# Shaping an antibody against a DUF1993 protein

How does an antibody hold a surface where prolines and exposed backbone lie among acidic and basic side chains? It must cover nonpolar patches while finding partners for the polar groups it takes out of water. That is the problem posed by this site on a bacterial DUF1993 domain-containing protein.

Target sequence: MRYTTSSIAYAAIDQMFKGLTLSLDKAAAHAKASGVDETVYTSWRLAPDMFTMARQVQIACDIAVRGLTRLSGAEPPSFPDTEKTFAELKERIAMAQAHVKSLDVAKIDADPDADITVPMRDTTMTFKRHQFLAHFILPNVYFHVTAAYLNLRNAGVPLGKGDFLARS

Starting antibody Fv: VH: EVQLLESGGGLVQPGGSLRLSCAASGFTFSYHAMYWVRQAPGKGLEWVSSIYSLSGKTYYADSVKGRFTISRDNSKNTLYLQMNSLRAEDTAVYYCARLSKDYYGEYFAYWGQGTLVTVSS VL: DIQMTQSPSSLSASVGDRVTITCRASQSVEDKLNWYQQKPGKAPKLLIYAASNLQSGVPSRFSGSGSGTDFTLTISSLQPEDFATYYCQQIYSASLTFGQGTKLEIK

Modelled complex:
Amino acid sequence: MRYTTSSIAYAAIDQMFKGLTLSLDKAAAHAKASGVDETVYTSWRLAPDMFTMARQVQIACDIAVRGLTRLSGAEPPSFPDTEKTFAELKERIAMAQAHVKSLDVAKIDADPDADITVPMRDTTMTFKRHQFLAHFILPNVYFHVTAAYLNLRNAGVPLGKGDFLARS
Amino acid sequence: EVQLLESGGGLVQPGGSLRLSCAASGFTFSYHAMYWVRQAPGKGLEWVSSIYSLSGKTYYADSVKGRFTISRDNSKNTLYLQMNSLRAEDTAVYYCARLSKDYYGEYFAYWGQGTLVTVSS
Amino acid sequence: DIQMTQSPSSLSASVGDRVTITCRASQSVEDKLNWYQQKPGKAPKLLIYAASNLQSGVPSRFSGSGSGTDFTLTISSLQPEDFATYYCQQIYSASLTFGQGTKLEIK
Repeated sequence: MRYTTSSIAYAAIDQMFKGLTLSLDKAAAHAKASGVDETVYTSWRLAPDMFTMARQVQIACDIAVRGLTRLSGAEPPSFPDTEKTFAELKERIAMAQAHVKSLDVAKIDADPDADITVPMRDTTMTFKRHQFLAHFILPNVYFHVTAAYLNLRNAGVPLGKGDFLARS
Repeated sequence: EVQLLESGGGLVQPGGSLRLSCAASGFTFSYHAMYWVRQAPGKGLEWVSSIYSLSGKTYYADSVKGRFTISRDNSKNTLYLQMNSLRAEDTAVYYCARLSKDYYGEYFAYWGQGTLVTVSS
Repeated sequence: DIQMTQSPSSLSASVGDRVTITCRASQSVEDKLNWYQQKPGKAPKLLIYAASNLQSGVPSRFSGSGSGTDFTLTISSLQPEDFATYYCQQIYSASLTFGQGTKLEIK
């Protein structure tokens, strides 16, 4: 088997989004069993200056979608950030997965040592294309999936690393 | 360069219909959520309707729900607003706007110049 | 719908003054609050997004603060070109709402 930019990306993103979906399912069950409104969990923050649990999910989706779309040579799409419920967040994850799977794999895998320039807040960054995956896309996906997981765990949802890693 | 150009405004009698268009260029139209925002003469801004990229979900202000229909034709890079059962209070300049976002938030940085709809007998 | 209330409705100030406009939401909108400037006959212009982030090309005399329900737009030293109407806008809900506007007049 050959390790390519797309094969590494899809395997990692599929695992993280499956684990995130399972964690959201457990959170929904916990909210229902506790009689707690879902927005208590989706608006949860680990600190006043950190993003909400819902926003952590939204950003994880955006990084995967925008990052892989840029590697495919296309302009990244934009999803509005209006999700308030676990069902809406799971729908967001499903849309992100569908979009990344629709991308042209040959274009993602082309020229892994060529430069890609990515706009940032006040500057641009240049990566080798394979480094854009390894040093930007995946670390950010892992960060925000972990942050969403930790928000739910901190709010009392009975999660463990097995849920994060998408193990049955 | 992102550009948005509204058209289709004009004078119409109460109860009438009008269709607004917003021609888009300079970006991949199908990838962006699009919005209509209106402003009655001498009044503030009022959101009217939204259509999301990819999902196609649509949303409407209560004041227009059931009377207005937002749509898009991605092959023509055009956003539409079909306005039926028009009332005097629908008199306004109608803007189209494209949703923008970054890591920190969502906002409207790109607007058309607006098209005037006047509903009067 | 989330009501957005601006204060004051109108304001007169001199060049060089510090100007403060407030916006209150009827429920928490987190930091999903934008500020726009509008001059007569023109489309709105984005100044601030996500409560405190300055849009590219907007002068640094503009700043925003707040979260939850209470937000503030500040102009640190008023200039003649700042004569305009200012709107806050929440984008927390799919049903977007704007404040009623604050008309800033130069003395």

Residues are numbered sequentially along each chain. All structures and outcomes here are computed, and none is confirmed by experiment.

## Heavy-chain Y52R

Problem: Heavy-chain Y52, in CDR-H2, rests against target P80 and hydrogen-bonds to target T82. Suppose arginine replaces it. Is this a poorer binder?

Solution: Yes, it is predicted to be poorer. Arginine keeps both contacts, but heavy-chain K57 loses its salt bridge to target E91. The added charge may disturb that pairing, and a flexible chain may cover proline less well than a ring.

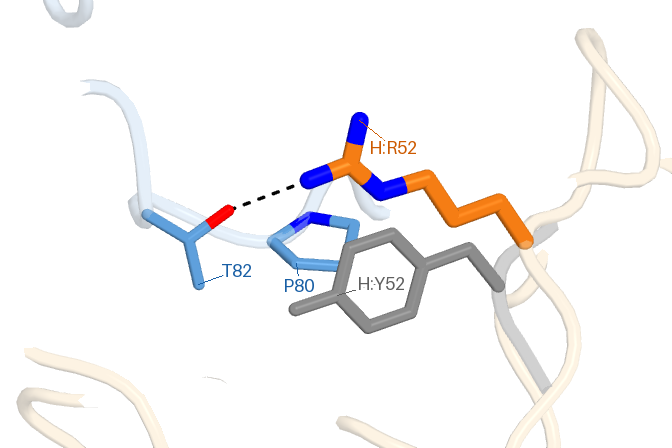
Heavy-chain Y52R, with the old side chain gray, the new one orange and target P80 and T82 blue. The close-ups each come from a single predicted structure, whose polar contacts are dashed; the text follows the consensus of the predictions, so the two can differ.

## Heavy-chain Y103Q

Problem: Heavy-chain Y103, in CDR-H3, nestles against target F51, I59 and H144. Is the glutamine version a better binder than the best design so far?

Solution: No, it is modelled as poorer. A backbone hydrogen bond to target R55 replaces the packing, and light-chain N53 loses its bond to target R121. Glutamine probably lacks the broad nonpolar face this patch needs.

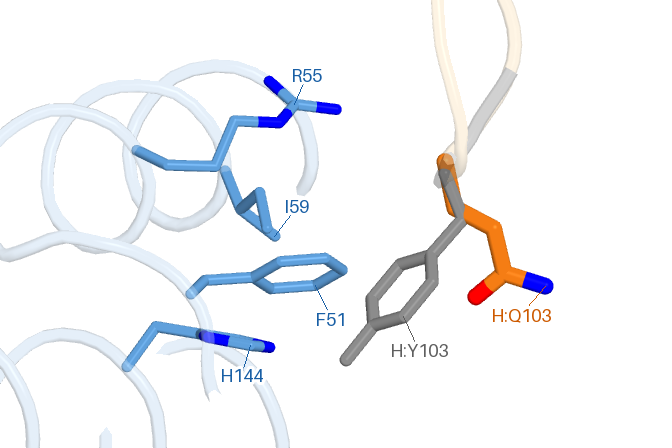
Heavy-chain Y103Q with target F51, R55, I59 and H144.

## Light-chain E30S

Problem: Light-chain E30, in CDR-L1, only grazes target S43, R45 and T52. What is the verdict on serine?

Solution: Detrimental, by prediction, although serine hydrogen-bonds to target R45. Perhaps glutamate offers a longer-range attraction to that arginine which a neutral residue cannot replace.

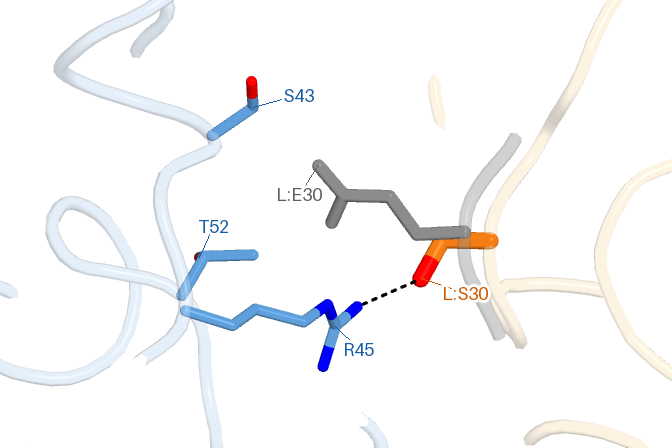
Light-chain E30S with target S43, R45 and T52.

## Heavy-chain Y52F

Problem: Heavy-chain Y52 meets target P80 and hydrogen-bonds to target T82. Does phenylalanine, which lacks the hydroxyl, favour binding or disfavour it?

Solution: It favours predicted binding, and Y52F is carried forward. The hydrogen bond goes, and the ring now lies against both target residues. Nonpolar contact with threonine may be worth more than a bond that must compete with water.

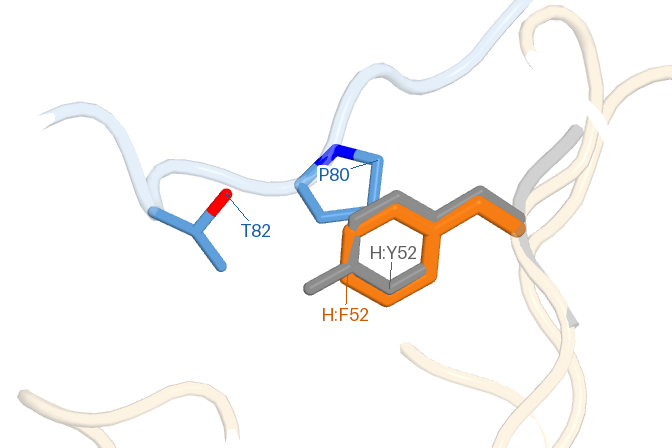
Heavy-chain Y52F with target P80 and T82.

## Light-chain K32R

Problem: In the best design so far, light-chain K32 of CDR-L1 sits near the like charge of target K84. How does arginine affect the bound state?

Solution: Its computed stability is about the same, so lysine stays. Arginine hydrogen-bonds to the backbone of target D81, but any repulsion from target K84 presumably persists.

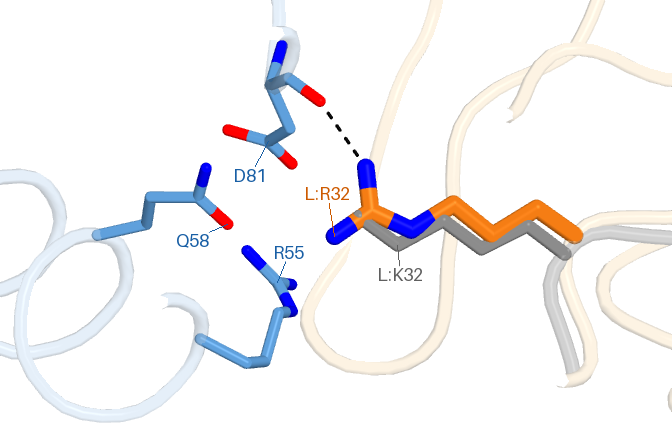
Light-chain K32R with target R55, Q58 and D81.

## Heavy-chain D102I

Problem: Heavy-chain D102, in CDR-H3, has no lasting contact with the target. Is binding preserved, improved or reduced with isoleucine?

Solution: Predicted binding is preserved, and the edit is set aside. Isoleucine merely brushes target R66, probably too lightly to matter. Elsewhere, heavy-chain H32 gains contacts with target P77 and S78, while heavy-chain T28 and Y31 lose some with target E75 and P76.

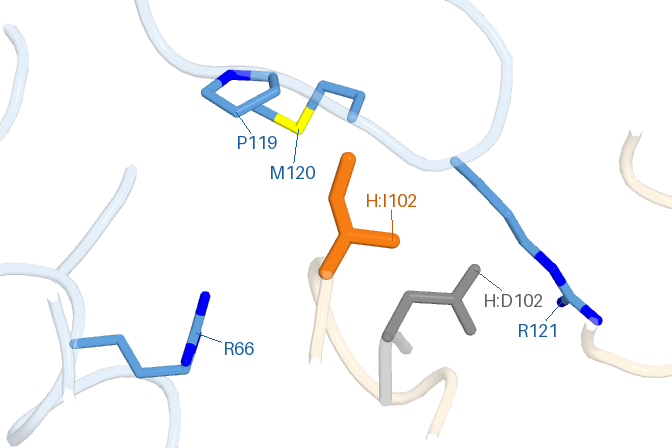
Heavy-chain D102I with target R66, P119, M120 and R121.

## Heavy-chain G105Q

Problem: Heavy-chain G105, in CDR-H3, just reaches target R55. Suppose glutamine stands here. Does the antibody become a poorer binder?

Solution: Yes, a poorer one is predicted. Glutamine finds no steady partner, and surrounding contacts shift. For example, heavy-chain Y103 leaves target F51, while light-chain E30 gains a salt bridge to target R55. Glycine may allow a loop shape that a larger residue disturbs.

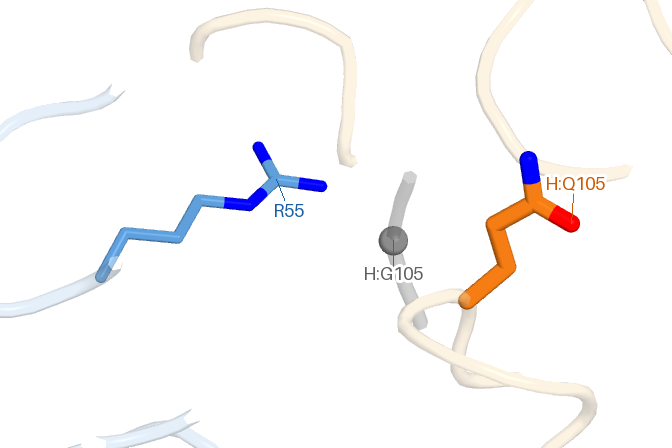
Heavy-chain G105Q with target R55.

## Heavy-chain E106W

Problem: Heavy-chain E106, in CDR-H3, lies against target P80 and D81, bonding to the latter's backbone despite their like charges. Does tryptophan make a better binder than the best design so far?

Solution: No, the two are modelled as on par, and glutamate stays. Tryptophan keeps the packing but sheds both the bond and the repulsion, which may cancel. Heavy-chain L99 gains contacts, while heavy-chain A33 and F52 lose some.

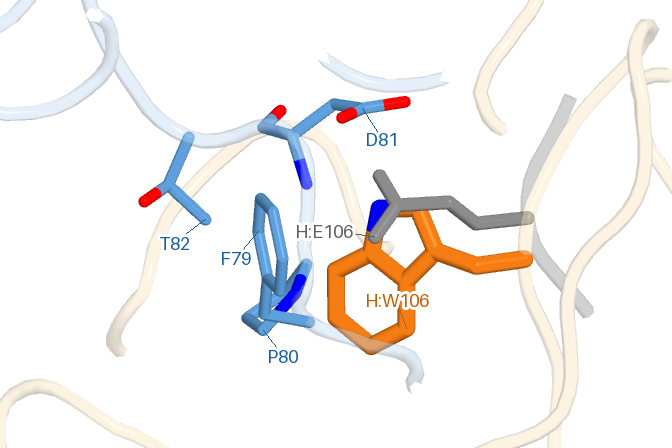
Heavy-chain E106W with target F79, P80, D81 and T82.

## Heavy-chain Y31N

Problem: Heavy-chain Y31, in CDR-H1, leans on target E75, P76, P77 and H99, and bonds backbone to backbone with target S78. What is the verdict on asparagine?

Solution: Beneficial, by prediction, so the best design so far becomes heavy-chain Y31N+Y52F. Asparagine keeps the contacts with target P77 and S78 and hydrogen-bonds to the backbone of target E75 and P76. Its short amide seems well matched to this exposed backbone, enough to outweigh the bonds that heavy-chain T28 and H32 lose to target E75.

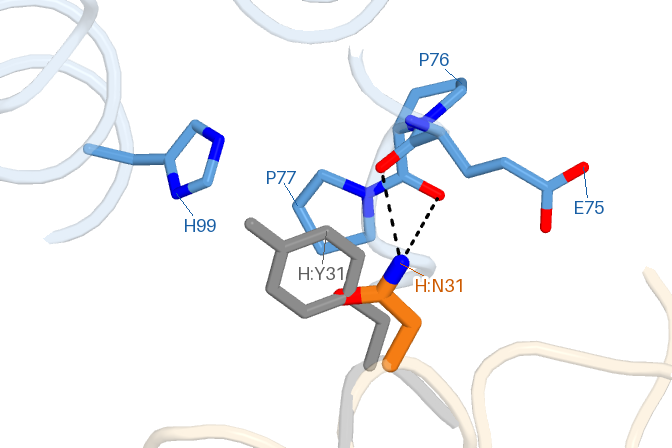
Heavy-chain Y31N with target E75, P76, P77 and H99.

## Light-chain K32R on heavy-chain Y31N+Y52F

Problem: Light-chain K32 still sits near target K84. In this new background, does arginine favour binding or disfavour it?

Solution: Neither, the prediction suggests, and lysine stays. Arginine again reaches the backbone of target D81 while remaining near target K84. An extra hydrogen bond need not bring a net gain.

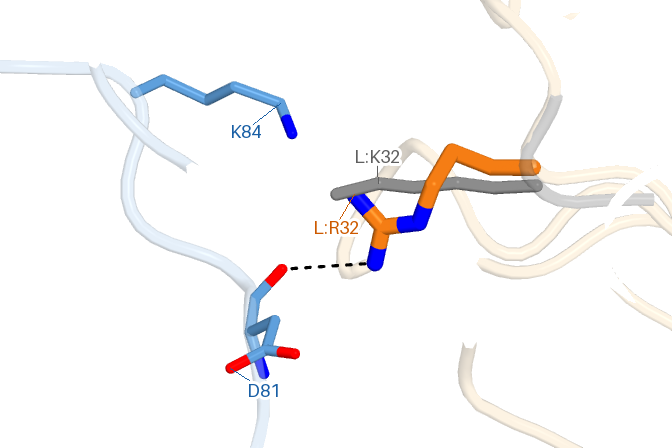
Light-chain K32R with target D81 and K84.

## Heavy-chain F52I

Problem: Heavy-chain F52 covers target P80 and T82. How would you characterise the impact of isoleucine on the bound state?

Solution: The modelled bound state is destabilised. Isoleucine touches target P80 but misses T82, and heavy-chain K101 stops pressing against target D81. Being nonpolar is apparently not enough without the ring's reach and flat shape.

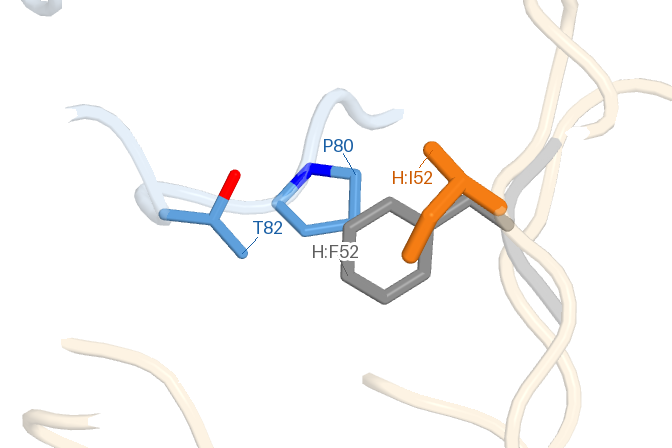
Heavy-chain F52I with target P80 and T82.

## Heavy-chain Y104D

Problem: Heavy-chain Y104, in CDR-H3, lies along target R121. Is binding preserved, improved or reduced with aspartate?

Solution: It is expected to be preserved, and tyrosine stays. Aspartate forms a salt bridge with target R121 and its backbone bonds to target R55, while light-chain N53 loses its bond to target R121. This looks like an even trade.

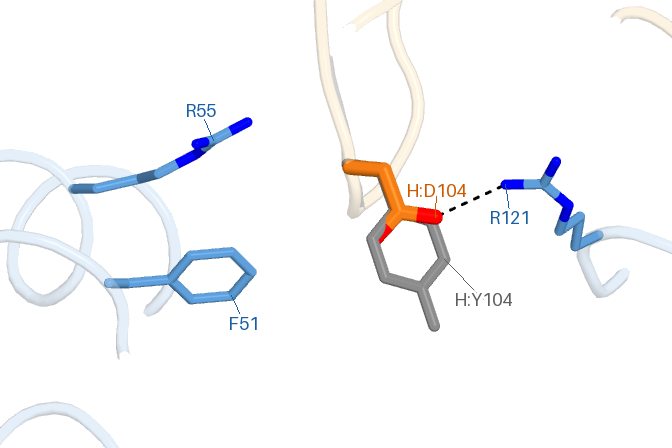
Heavy-chain Y104D with target F51, R55 and R121.

## Heavy-chain N31R

Problem: Heavy-chain N31 bonds to the backbone of target E75, P76 and S78 and touches target P77. Suppose arginine takes over. Is the binder poorer?

Solution: Yes, it is computed to be poorer. Arginine spreads over target E75, P76 and P77 but loses the bond to P76, although heavy-chain T28 and H32 regain bonds to target E75. The pattern resembles tyrosine's, suggesting that compact backbone bonding matters more here than broad contact.

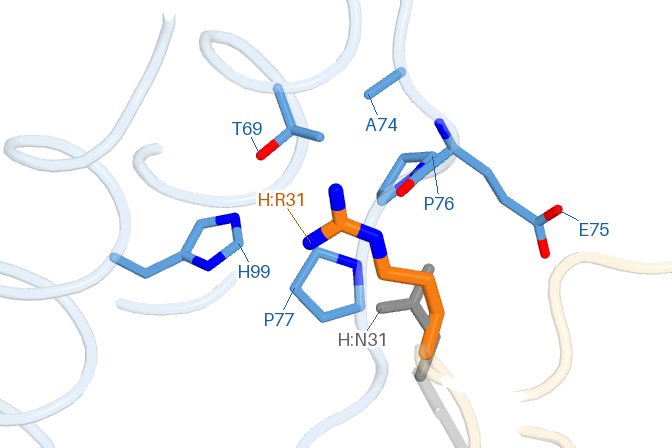
Heavy-chain N31R with target T69, A74, E75, P76, P77 and H99.

## Heavy-chain F52Q

Problem: The ring of heavy-chain F52 spans target P80 and T82. Is the glutamine version a better binder than the best design so far?

Solution: No, it is predicted to be far poorer. As with isoleucine, contact with target T82 goes, as does the packing of heavy-chain K101 against target D81. The contacts alone do not explain the larger drop, though a polar amide may be costly to bury against proline.

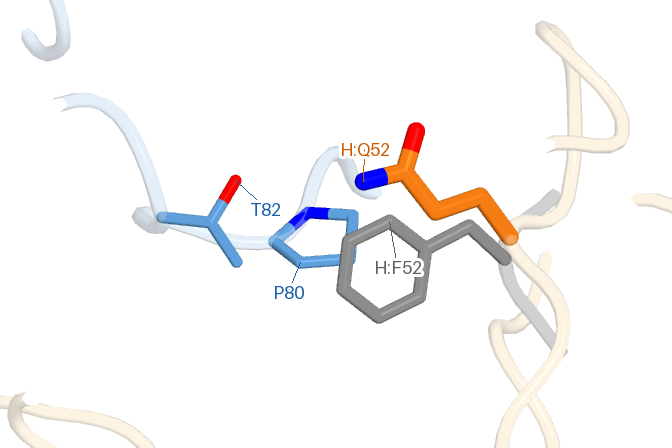
Heavy-chain F52Q with target P80 and T82.

## Light-chain Y49W

Problem: Light-chain Y49, in the framework, makes glancing contact with target R121. What is the verdict on tryptophan?

Solution: Neutral, by prediction, so tyrosine stays. The larger ring still only skims target R121, probably too peripheral to help. Heavy-chain Y104 gains packing with target F51, while heavy-chain K101 loses it with target D81.

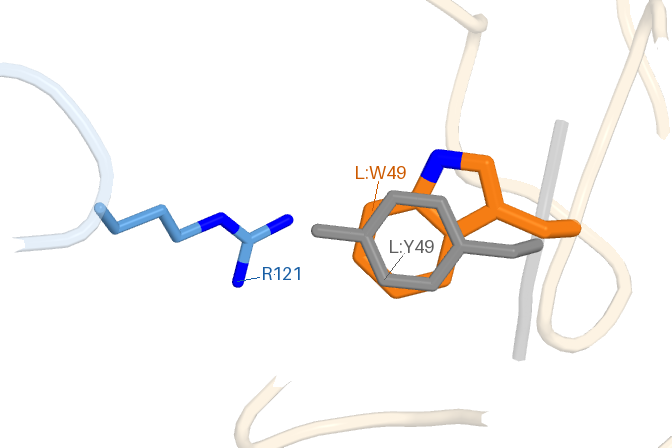
Light-chain Y49W with target R121.

## What this target wants

The best design overall is heavy-chain Y31N+Y52F. It is predicted to bind better than the start, and its interface is modelled with confidence.

Final sequence: VH: EVQLLESGGGLVQPGGSLRLSCAASGFTFSNHAMYWVRQAPGKGLEWVSSIFSLSGKTYYADSVKGRFTISRDNSKNTLYLQMNSLRAEDTAVYYCARLSKDYYGEYFAYWGQGTLVTVSS VL: DIQMTQSPSSLSASVGDRVTITCRASQSVEDKLNWYQQKPGKAPKLLIYAASNLQSGVPSRFSGSGSGTDFTLTISSLQPEDFATYYCQQIYSASLTFGQGTKLEIK

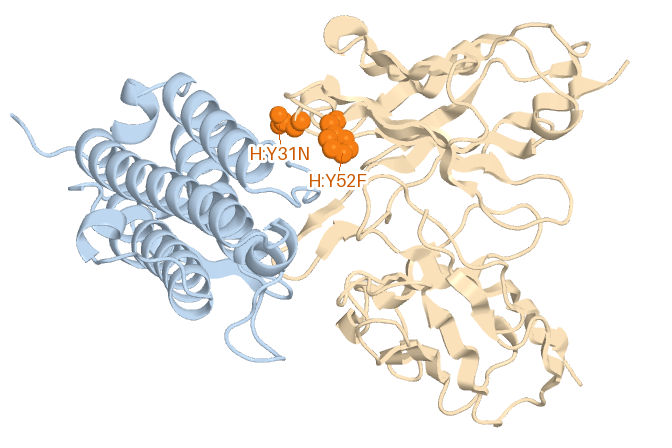
The final complex, with the target pale blue, the binder pale orange and heavy-chain Y31N+Y52F as orange spheres.

The modelled interface centres on the target loop from E75 to K84. The predictions favour a short amide at heavy-chain 31 to bond with that loop's backbone, and a plain aromatic ring at heavy-chain 52 to cover target P80 and T82. They also favour keeping tyrosine at heavy-chain 103 against target F51 and I59, glycine at heavy-chain 105 and glutamate at light-chain 30, though each is compared with only one alternative. Salt bridges join heavy-chain K101 to target D62 and D81, and heavy-chain K57 to target E91, but no edit tests them directly.

The edits tried at heavy-chain 102, 104 and 106 and light-chain 32 and 49 make little predicted difference. The predictions argue against bulky residues at heavy-chain 31, glutamine at heavy-chain 103 or 105, and above all a polar amide in place of the ring at heavy-chain 52.